# Mutating an antibody Fv against a VOC domain-containing protein

The starting design was an antibody Fv that sat with both chains against a VOC domain-containing protein, mostly along one loop and the neighboring strands. The structures and binding effects described here are plausible, but all were computed rather than measured.

Target: MAKFVLNSMLLGSTDAERLKAWYRDGFHAEVDGYGNLNLGGFGLVIEQRDDVTTKTVEPGRHIVNFEVEDIEAAAAHLRTLDVDWLVHPEDRGVGWFATLIDPDGNYVQLIQMKPEYFANL

Starting design: VH: EVQLVESGAEVKKPGSSVKVSCKASGDSFRRYTFSWVRQAPGQGLEWMGGIVPILGTANYAQKFQGRVTITADESTSTAYMELSSLRSEDTAVYYCARYDEGIFSPPKEGTDREVWGQGTTVTVSS VL: QSALTQPASVSGSLGQSVTISCTGSSSNIGGYWNVSWYQQHPGKAPNLMIYDSIRSSGVSNRFSGSKSGNTASLTISGLQAEDEADYYCSSTNRDSKTVFGGGTKLTVL

A model of the two together, with the target as the first chain:
Amino acid sequence: MAKFVLNSMLLGSTDAERLKAWYRDGFHAEVDGYGNLNLGGFGLVIEQRDDVTTKTVEPGRHIVNFEVEDIEAAAAHLRTLDVDWLVHPEDRGVGWFATLIDPDGNYVQLIQMKPEYFANL
Amino acid sequence: EVQLVESGAEVKKPGSSVKVSCKASGDSFRRYTFSWVRQAPGQGLEWMGGIVPILGTANYAQKFQGRVTITADESTSTAYMELSSLRSEDTAVYYCARYDEGIFSPPKEGTDREVWGQGTTVTVSS
Amino acid sequence: QSALTQPASVSGSLGQSVTISCTGSSSNIGGYWNVSWYQQHPGKAPNLMIYDSIRSSGVSNRFSGSKSGNTASLTISGLQAEDEADYYCSSTNRDSKTVFGGGTKLTVL
């Protein structure tokens, strides 16, 4: 009946331009006709808000995840940008994961799943 | 809360094999990885290998390649390590460890990422 | 011969700070592999204290981990008698192969 498509996420920030630049440059985001970031067809809308803190107090509440083909290459790129890391790439059994901290303190995760994982979906 | 209970102590002769079990209590056995680490008397820790039960894949330290086999039985929530062609140098305490964290979540302060069994003493002597 | 080198022993007085080093190479710690620190009391299983800089349950903030270049460091401030133990670093590569350092015996004077 009603169809729902999850096509975007909004991040509120006290410095939206700084946060937007971080995601654009870190993840090679395209900018759409409205100035929003597009990441492989998924929208990342970053807006100025005065009802959020400068740094999040709950960095694990919502975590943006980026699937990557080569987590070491992705991490090497991000290291050239002097980003903050919680952990560098690690093997969690079913895949490799790494966690960054964005300028507002949110966790951002890179994921490279092992081929065997998809065989069990 | 998960607990790892290892099988009892063993005394073995050179040239034989030993199989140590590690039974996990609690939830979802197949969502975690298991490792085996040994410690000879007065010596340091030595990683032997590990297994990812959901994928059915094992990985071994080069030193033990060809002598160690690590398996998992999901129906009994038990991981196994078998070491063959035993020598006196294999006398050690054998620990199992489980990576005790959700597979998609980043690590967090104040949680236990790893849970260790109590250890199984294997003595190899004539 | 461990790929990760630790001092065999370190000592410090009650209330002081000590640092235990774990030196590897550009192919492991210097290649951004994550480093774990374990504490082991006599007759007990090892206990994971820190993963890079992230503390396990019940681990005091007197324990901190850091990395620079090819070296990881465990710093223990405000030394207490119960801190006397063996300490091991470890690192796991992308192929899920783990190596341990040789261990450091901490004596609290």

H: and L: mark the binder's heavy and light chains, and residues without a prefix belong to the target. Numbering is sequential along each chain and follows no antibody scheme.

In CDR-H3, H:Phe104 lay against Phe97 and Met113, H:Pro106 against Ile63, Thr99 and Tyr107, and H:Arg113 formed a salt bridge with Glu90. CDR-H2 reached Gly93, Val94 and the helix carrying Glu116 and Tyr117. The light chain followed the target loop from Leu86 to Asp91 and also met Glu72, Arg79 and Trp96.

## L:Y32G

L:Tyr32 in CDR-L1 rested against Arg79 and His88. Replacing it with glycine was predicted to strengthen binding, and this variant became the running best.

The glycine only grazed Arg79, His88 and Pro89, while L:Asp52 gained a hydrogen bond to His88. Some contacts disappeared, including the bond from H:Tyr99 to Glu90. Removing the bulky ring may have let the light chain settle more comfortably around His88.

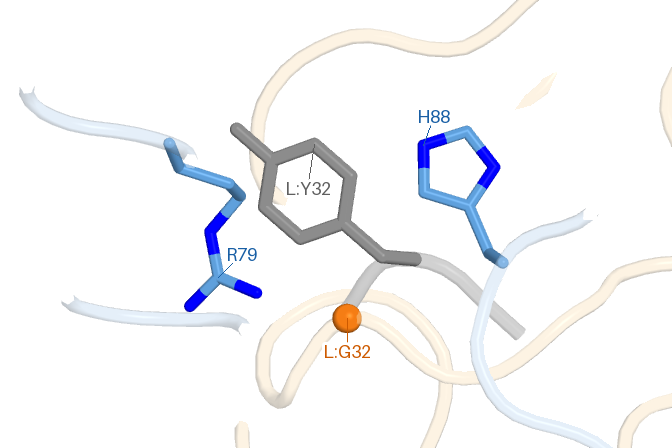
L:Y32G beside Arg79 and His88, with the old side chain in gray, the new residue in orange and the target's residues in blue. Each close-up shows one of several predicted models, with close polar atoms joined by dashes; the text follows the consensus of the predictions, so the two can differ.

## L:S96T

In the running best, L:Ser96 of CDR-L3 hydrogen-bonded to Asp91 and Lys114. The threonine variant underperformed in silico, so serine stayed.

Threonine touched Asp91 but made neither bond. Both residues carry a hydroxyl, so the added methyl group probably made it harder to aim that hydroxyl at its partners.

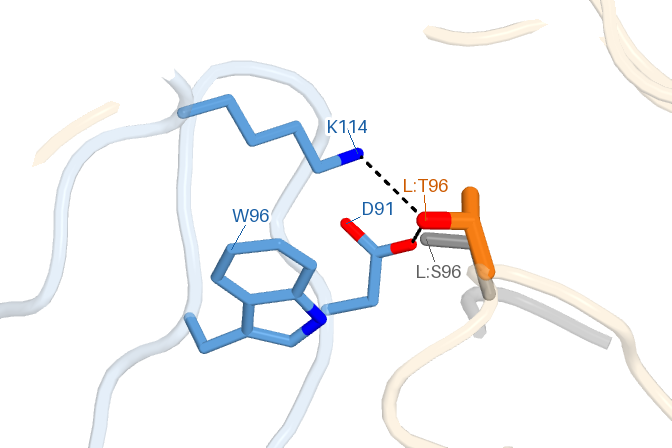
L:S96T with target residues Asp91, Trp96 and Lys114.

## L:R94L

L:Arg94, also in CDR-L3, made a backbone hydrogen bond to Trp96. With leucine there, predicted binding was much weaker, and the mutation was dropped.

Leucine kept the backbone bond and touched Glu72 and Pro89, but L:Trp33 lost its hydrogen bond to Glu72, and H:Leu55 lost contact with Tyr117. With Asp70 and Glu72 nearby, this part of the target is acidic and likely suited a positive side chain better than a hydrocarbon.

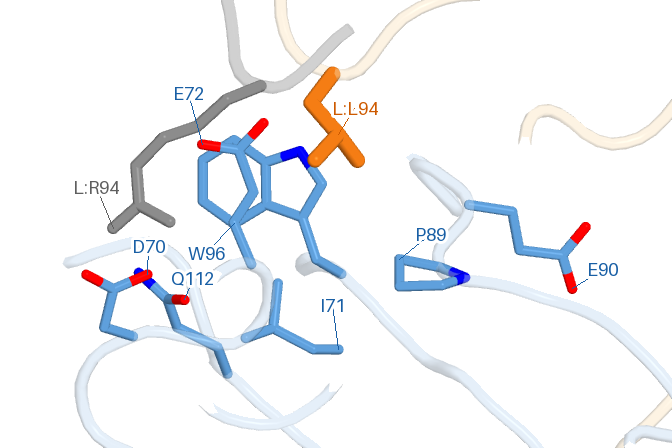
L:R94L among target residues including Asp70, Glu72, Pro89 and Trp96.

## L:N34M

L:Asn34 in CDR-L1 touched Glu90 and shared a backbone-to-backbone hydrogen bond with Pro89. The methionine variant outperformed the running best in silico and replaced it.

Methionine preserved those interactions and added contact with His88 and Pro89, while H:Ile103 gained a backbone hydrogen bond to Arg92. A nonpolar side chain may have fitted this stretch better than an amide, which is costly to bury without a partner.

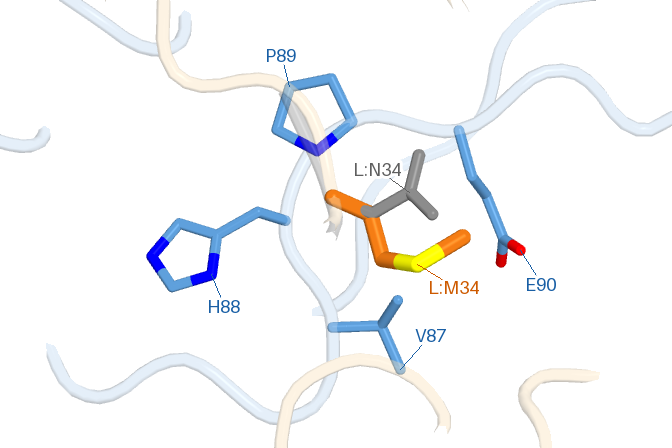
L:N34M alongside Val87, His88, Pro89 and Glu90 of the target.

## L:W33L

The adjacent L:Trp33 contacted Ile71, Glu72, Pro89, Glu90 and Trp96, and hydrogen-bonded to Glu72. Mutation to leucine was strongly disfavored by the calculation, and tryptophan was retained.

Leucine merely brushed Pro89, and L:Met34 lost its backbone bond to that residue. The broad indole ring apparently bridged helix, loop and strand in a way that a smaller side chain with no hydrogen-bond donor could not.

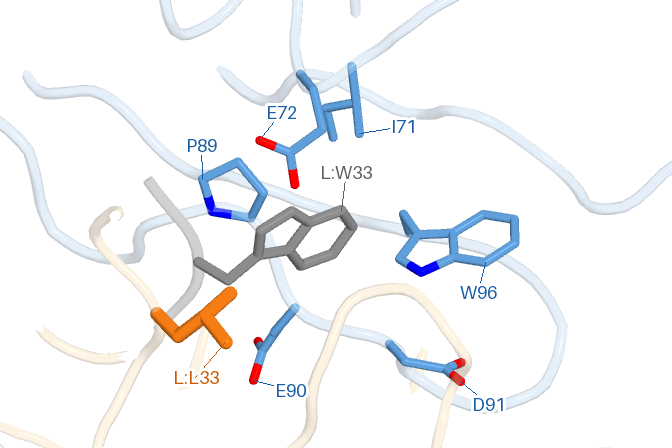
L:W33L with the target's Ile71, Glu72, Pro89, Glu90, Asp91 and Trp96.

## H:I103F

H:Ile103 in CDR-H3 leaned on Val94 and made a backbone hydrogen bond to Arg92. The phenylalanine variant was predicted to bind more tightly, so this mutation joined L:Y32G and L:N34M in the running best.

The backbone bond survived, and the residue now lay along Arg92, Gly93 and Val94. Glycine leaves the backbone exposed, and a flat ring probably covered that surface better than branched isoleucine.

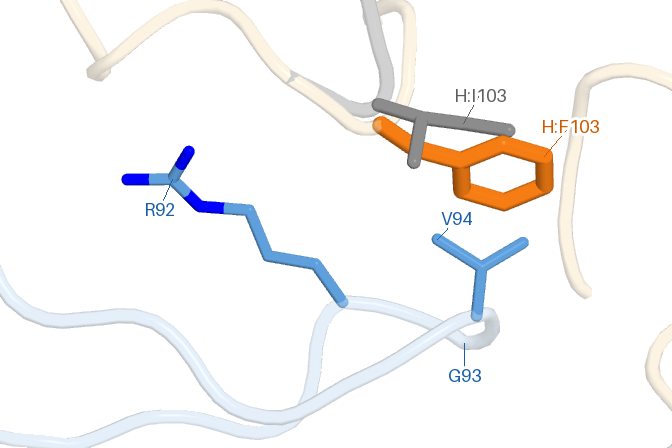
H:I103F next to target residues Arg92, Gly93 and Val94.

## L:M34A

L:Met34 touched His88, Pro89 and Glu90. Trimming it to alanine left predicted binding about the same, and methionine stayed.

Alanine kept the His88 contact and the backbone bond with Pro89, while L:Thr92 picked up contact with Asp91. Methionine's length therefore seemed dispensable, and its earlier advantage may have come from replacing the polar asparagine.

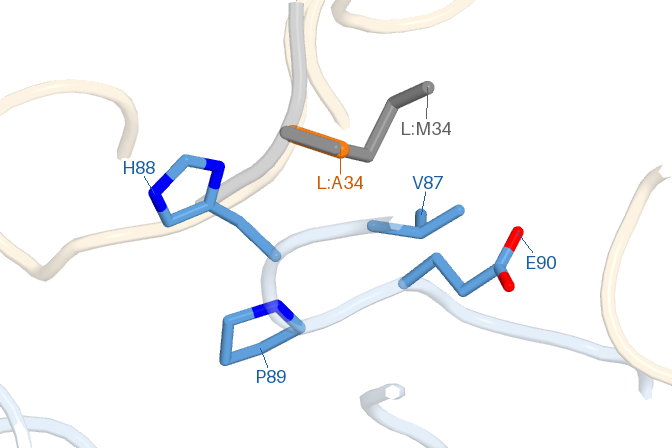
L:M34A beside the target loop from Val87 to Glu90.

## L:N93G

L:Asn93 in CDR-L3 had only glancing contact with Trp96. A glycine variant performed much like the running best in silico and was not adopted.

Glycine likewise skimmed Trp96. Elsewhere, L:Ser96 traded its hydrogen bond to Trp96 for one to Lys114, and H:Phe103 lost its packing against Arg92. The asparagine side chain appeared to contribute little.

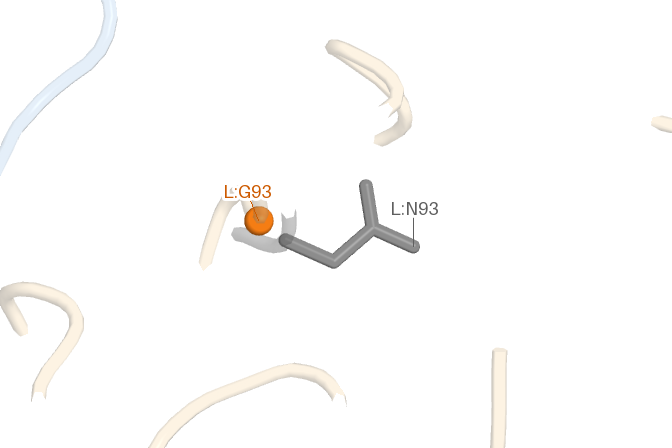
L:N93G, with no target residue near enough to be drawn.

## L:I54V

L:Ile54 in CDR-L2 sat against Leu86. Shortening it to valine made no clear difference to predicted binding, so isoleucine remained.

Valine still reached Leu86, which H:Pro107 now touched as well. This small hydrophobic contact evidently did not depend on isoleucine's extra carbon.

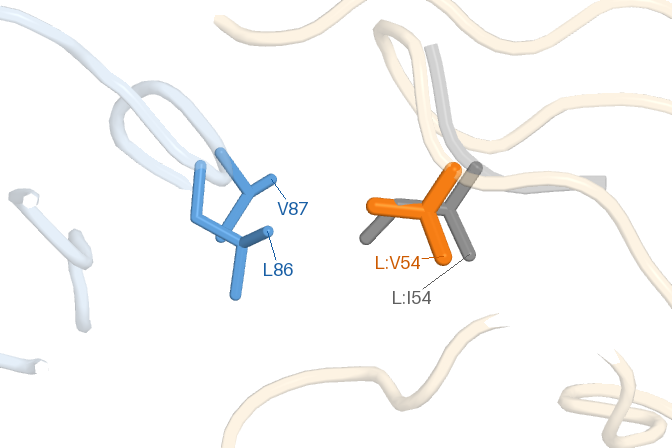
L:I54V with Leu86 and Val87 of the target.

## L:T92I

L:Thr92 in CDR-L3 had no consistent contact with the target. Isoleucine was neither favored nor disfavored by the calculation, and the running best stood.

The new side chain reached Asp91, while L:Arg94 lost its packing against Glu72. A hydrocarbon beside a carboxylate probably offered little, or the two changes offset each other.

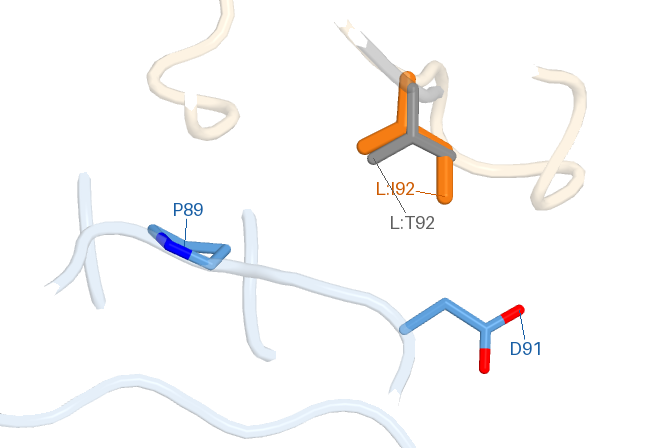
L:T92I near target residues Pro89 and Asp91.

## H:L55R

H:Leu55 in CDR-H2 lay against Val94, Glu116 and Tyr117. The arginine variant was predicted to bind far more weakly and was set aside.

Arginine formed a salt bridge with Glu116 but left Val94 and Tyr117. H:Thr57 also lost contact with Glu116, and H:Phe103 lost both its packing and its backbone bond with Arg92. Accommodating a long, charged side chain near Lys114 may have disturbed the neighboring CDR-H3 contacts, at a cost the salt bridge could not repay.

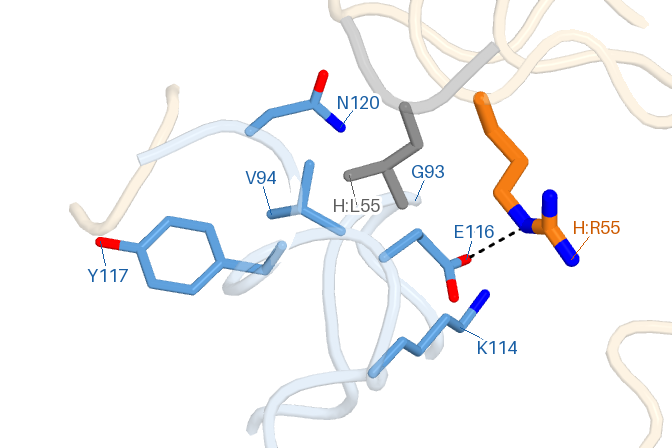
H:L55R among target residues including Val94, Lys114, Glu116 and Tyr117.

## L:I54M

L:Ile54, the CDR-L2 contact with Leu86, was next changed to methionine. Predicted binding was essentially unchanged, and the mutation was not carried forward.

Methionine met Leu86 just as isoleucine and valine had. The position seemed to accept nonpolar side chains of differing length and branching.

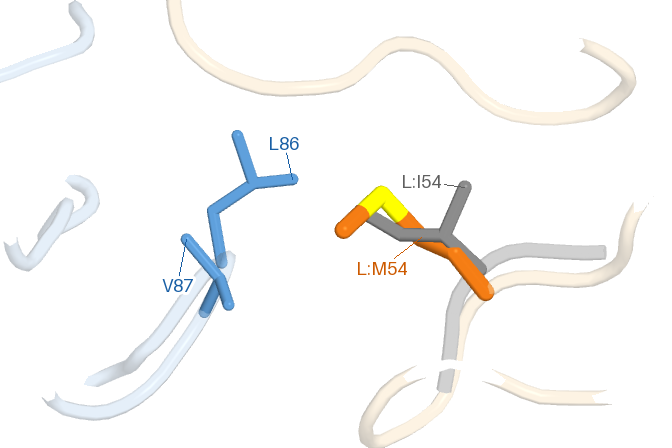
L:I54M beside the target's Leu86 and Val87.

## H:L55F

This variant put phenylalanine in place of H:Leu55, against Val94, Glu116 and Tyr117. It came out about level with the running best in silico, so leucine stayed.

The ring kept those contacts and added Lys114, while H:Thr57 lost Glu116. There was apparently room for a larger neutral residue, but little to gain from filling it.

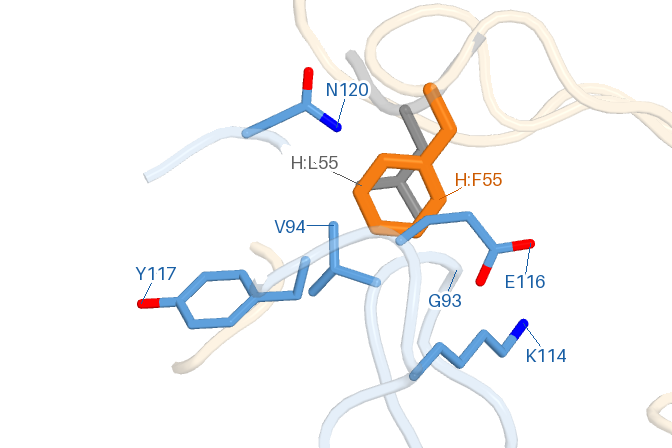
H:L55F with nearby target residues, including Val94, Lys114, Glu116 and Tyr117.

## H:F104I

H:Phe104 in CDR-H3 nestled among Val94, Phe97, Met113 and Tyr117, with backbone hydrogen bonds to Arg92 and Gln109. Substituting isoleucine was predicted to weaken binding, and phenylalanine was kept.

Isoleucine held the backbone bonds but, within that hydrophobic group, reached only Phe97. H:Phe103 also lost its hold on Arg92. The aromatic ring likely both filled the hollow and steadied the adjacent part of the loop.

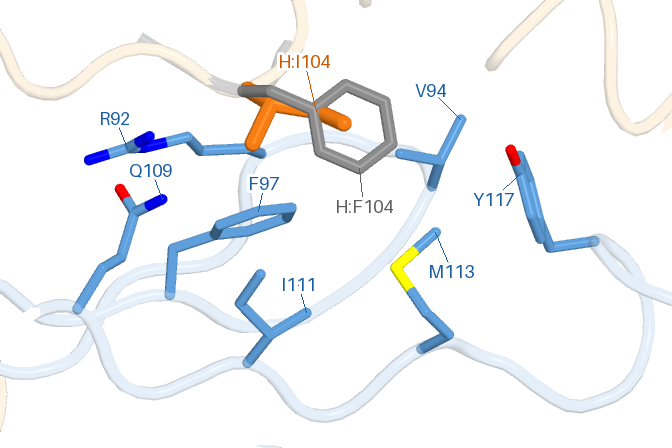
H:F104I amid target residues including Val94, Phe97, Met113 and Tyr117.

## H:L55T

H:Leu55, still touching Val94, Glu116 and Tyr117, was mutated to the smaller, polar threonine. The calculation showed no real preference, and leucine remained.

Threonine contacted only Glu116, and L:Ser96 gained a hydrogen bond to Lys114. Since losing Val94 and Tyr117 was tolerated here, arginine's penalty more likely came from its charge or length than from those missing contacts.

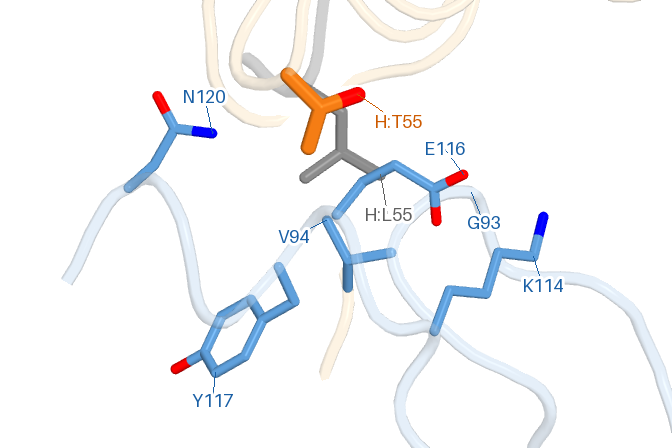
H:L55T facing target residues including Val94, Glu116 and Tyr117.

## The resulting design: L:Y32G, L:N34M and H:I103F

The overall best carried these three mutations. It was predicted to bind far more tightly than the start, and its interface was modelled with confidence.

Final design: VH: EVQLVESGAEVKKPGSSVKVSCKASGDSFRRYTFSWVRQAPGQGLEWMGGIVPILGTANYAQKFQGRVTITADESTSTAYMELSSLRSEDTAVYYCARYDEGFFSPPKEGTDREVWGQGTTVTVSS VL: QSALTQPASVSGSLGQSVTISCTGSSSNIGGGWMVSWYQQHPGKAPNLMIYDSIRSSGVSNRFSGSKSGNTASLTISGLQAEDEADYYCSSTNRDSKTVFGGGTKLTVL

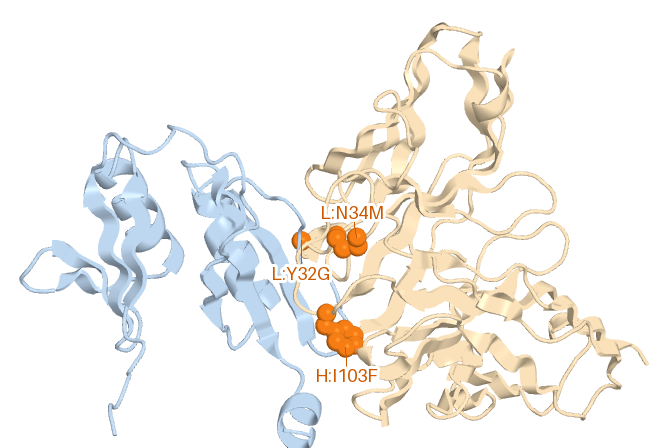
The whole final complex, with the target in pale blue, the binder in pale orange and the side chains that differ from the start as orange spheres.

## What this target wants from a binder

The predictions favored aromatic residues at three sites: H:Phe103 along Arg92 to Val94, H:Phe104 in the hydrophobic hollow around Phe97 and Met113, and L:Trp33 between Ile71, Pro89 and Trp96. They also favored L:Arg94, which formed salt bridges with Asp70 and Glu72 in the final model, and the small hydroxyl side chain of L:Ser96 beside Asp91. Near His88, glycine was preferred to tyrosine at L:32, and a nonpolar residue, long or short, suited L:34.

H:Pro106 against Ile63, Thr99 and Tyr107, and H:Arg113 and L:Tyr51 at Glu90, appeared in both the starting and final interfaces, but their importance was not tested. L:54, L:92 and L:93 tolerated the substitutions tried, and H:55 accepted neutral residues of different sizes.

The calculations argued against aliphatic replacements for L:Trp33, H:Phe104 or L:Arg94, against threonine at L:96, and against arginine at H:55, even though it could pair with Glu116.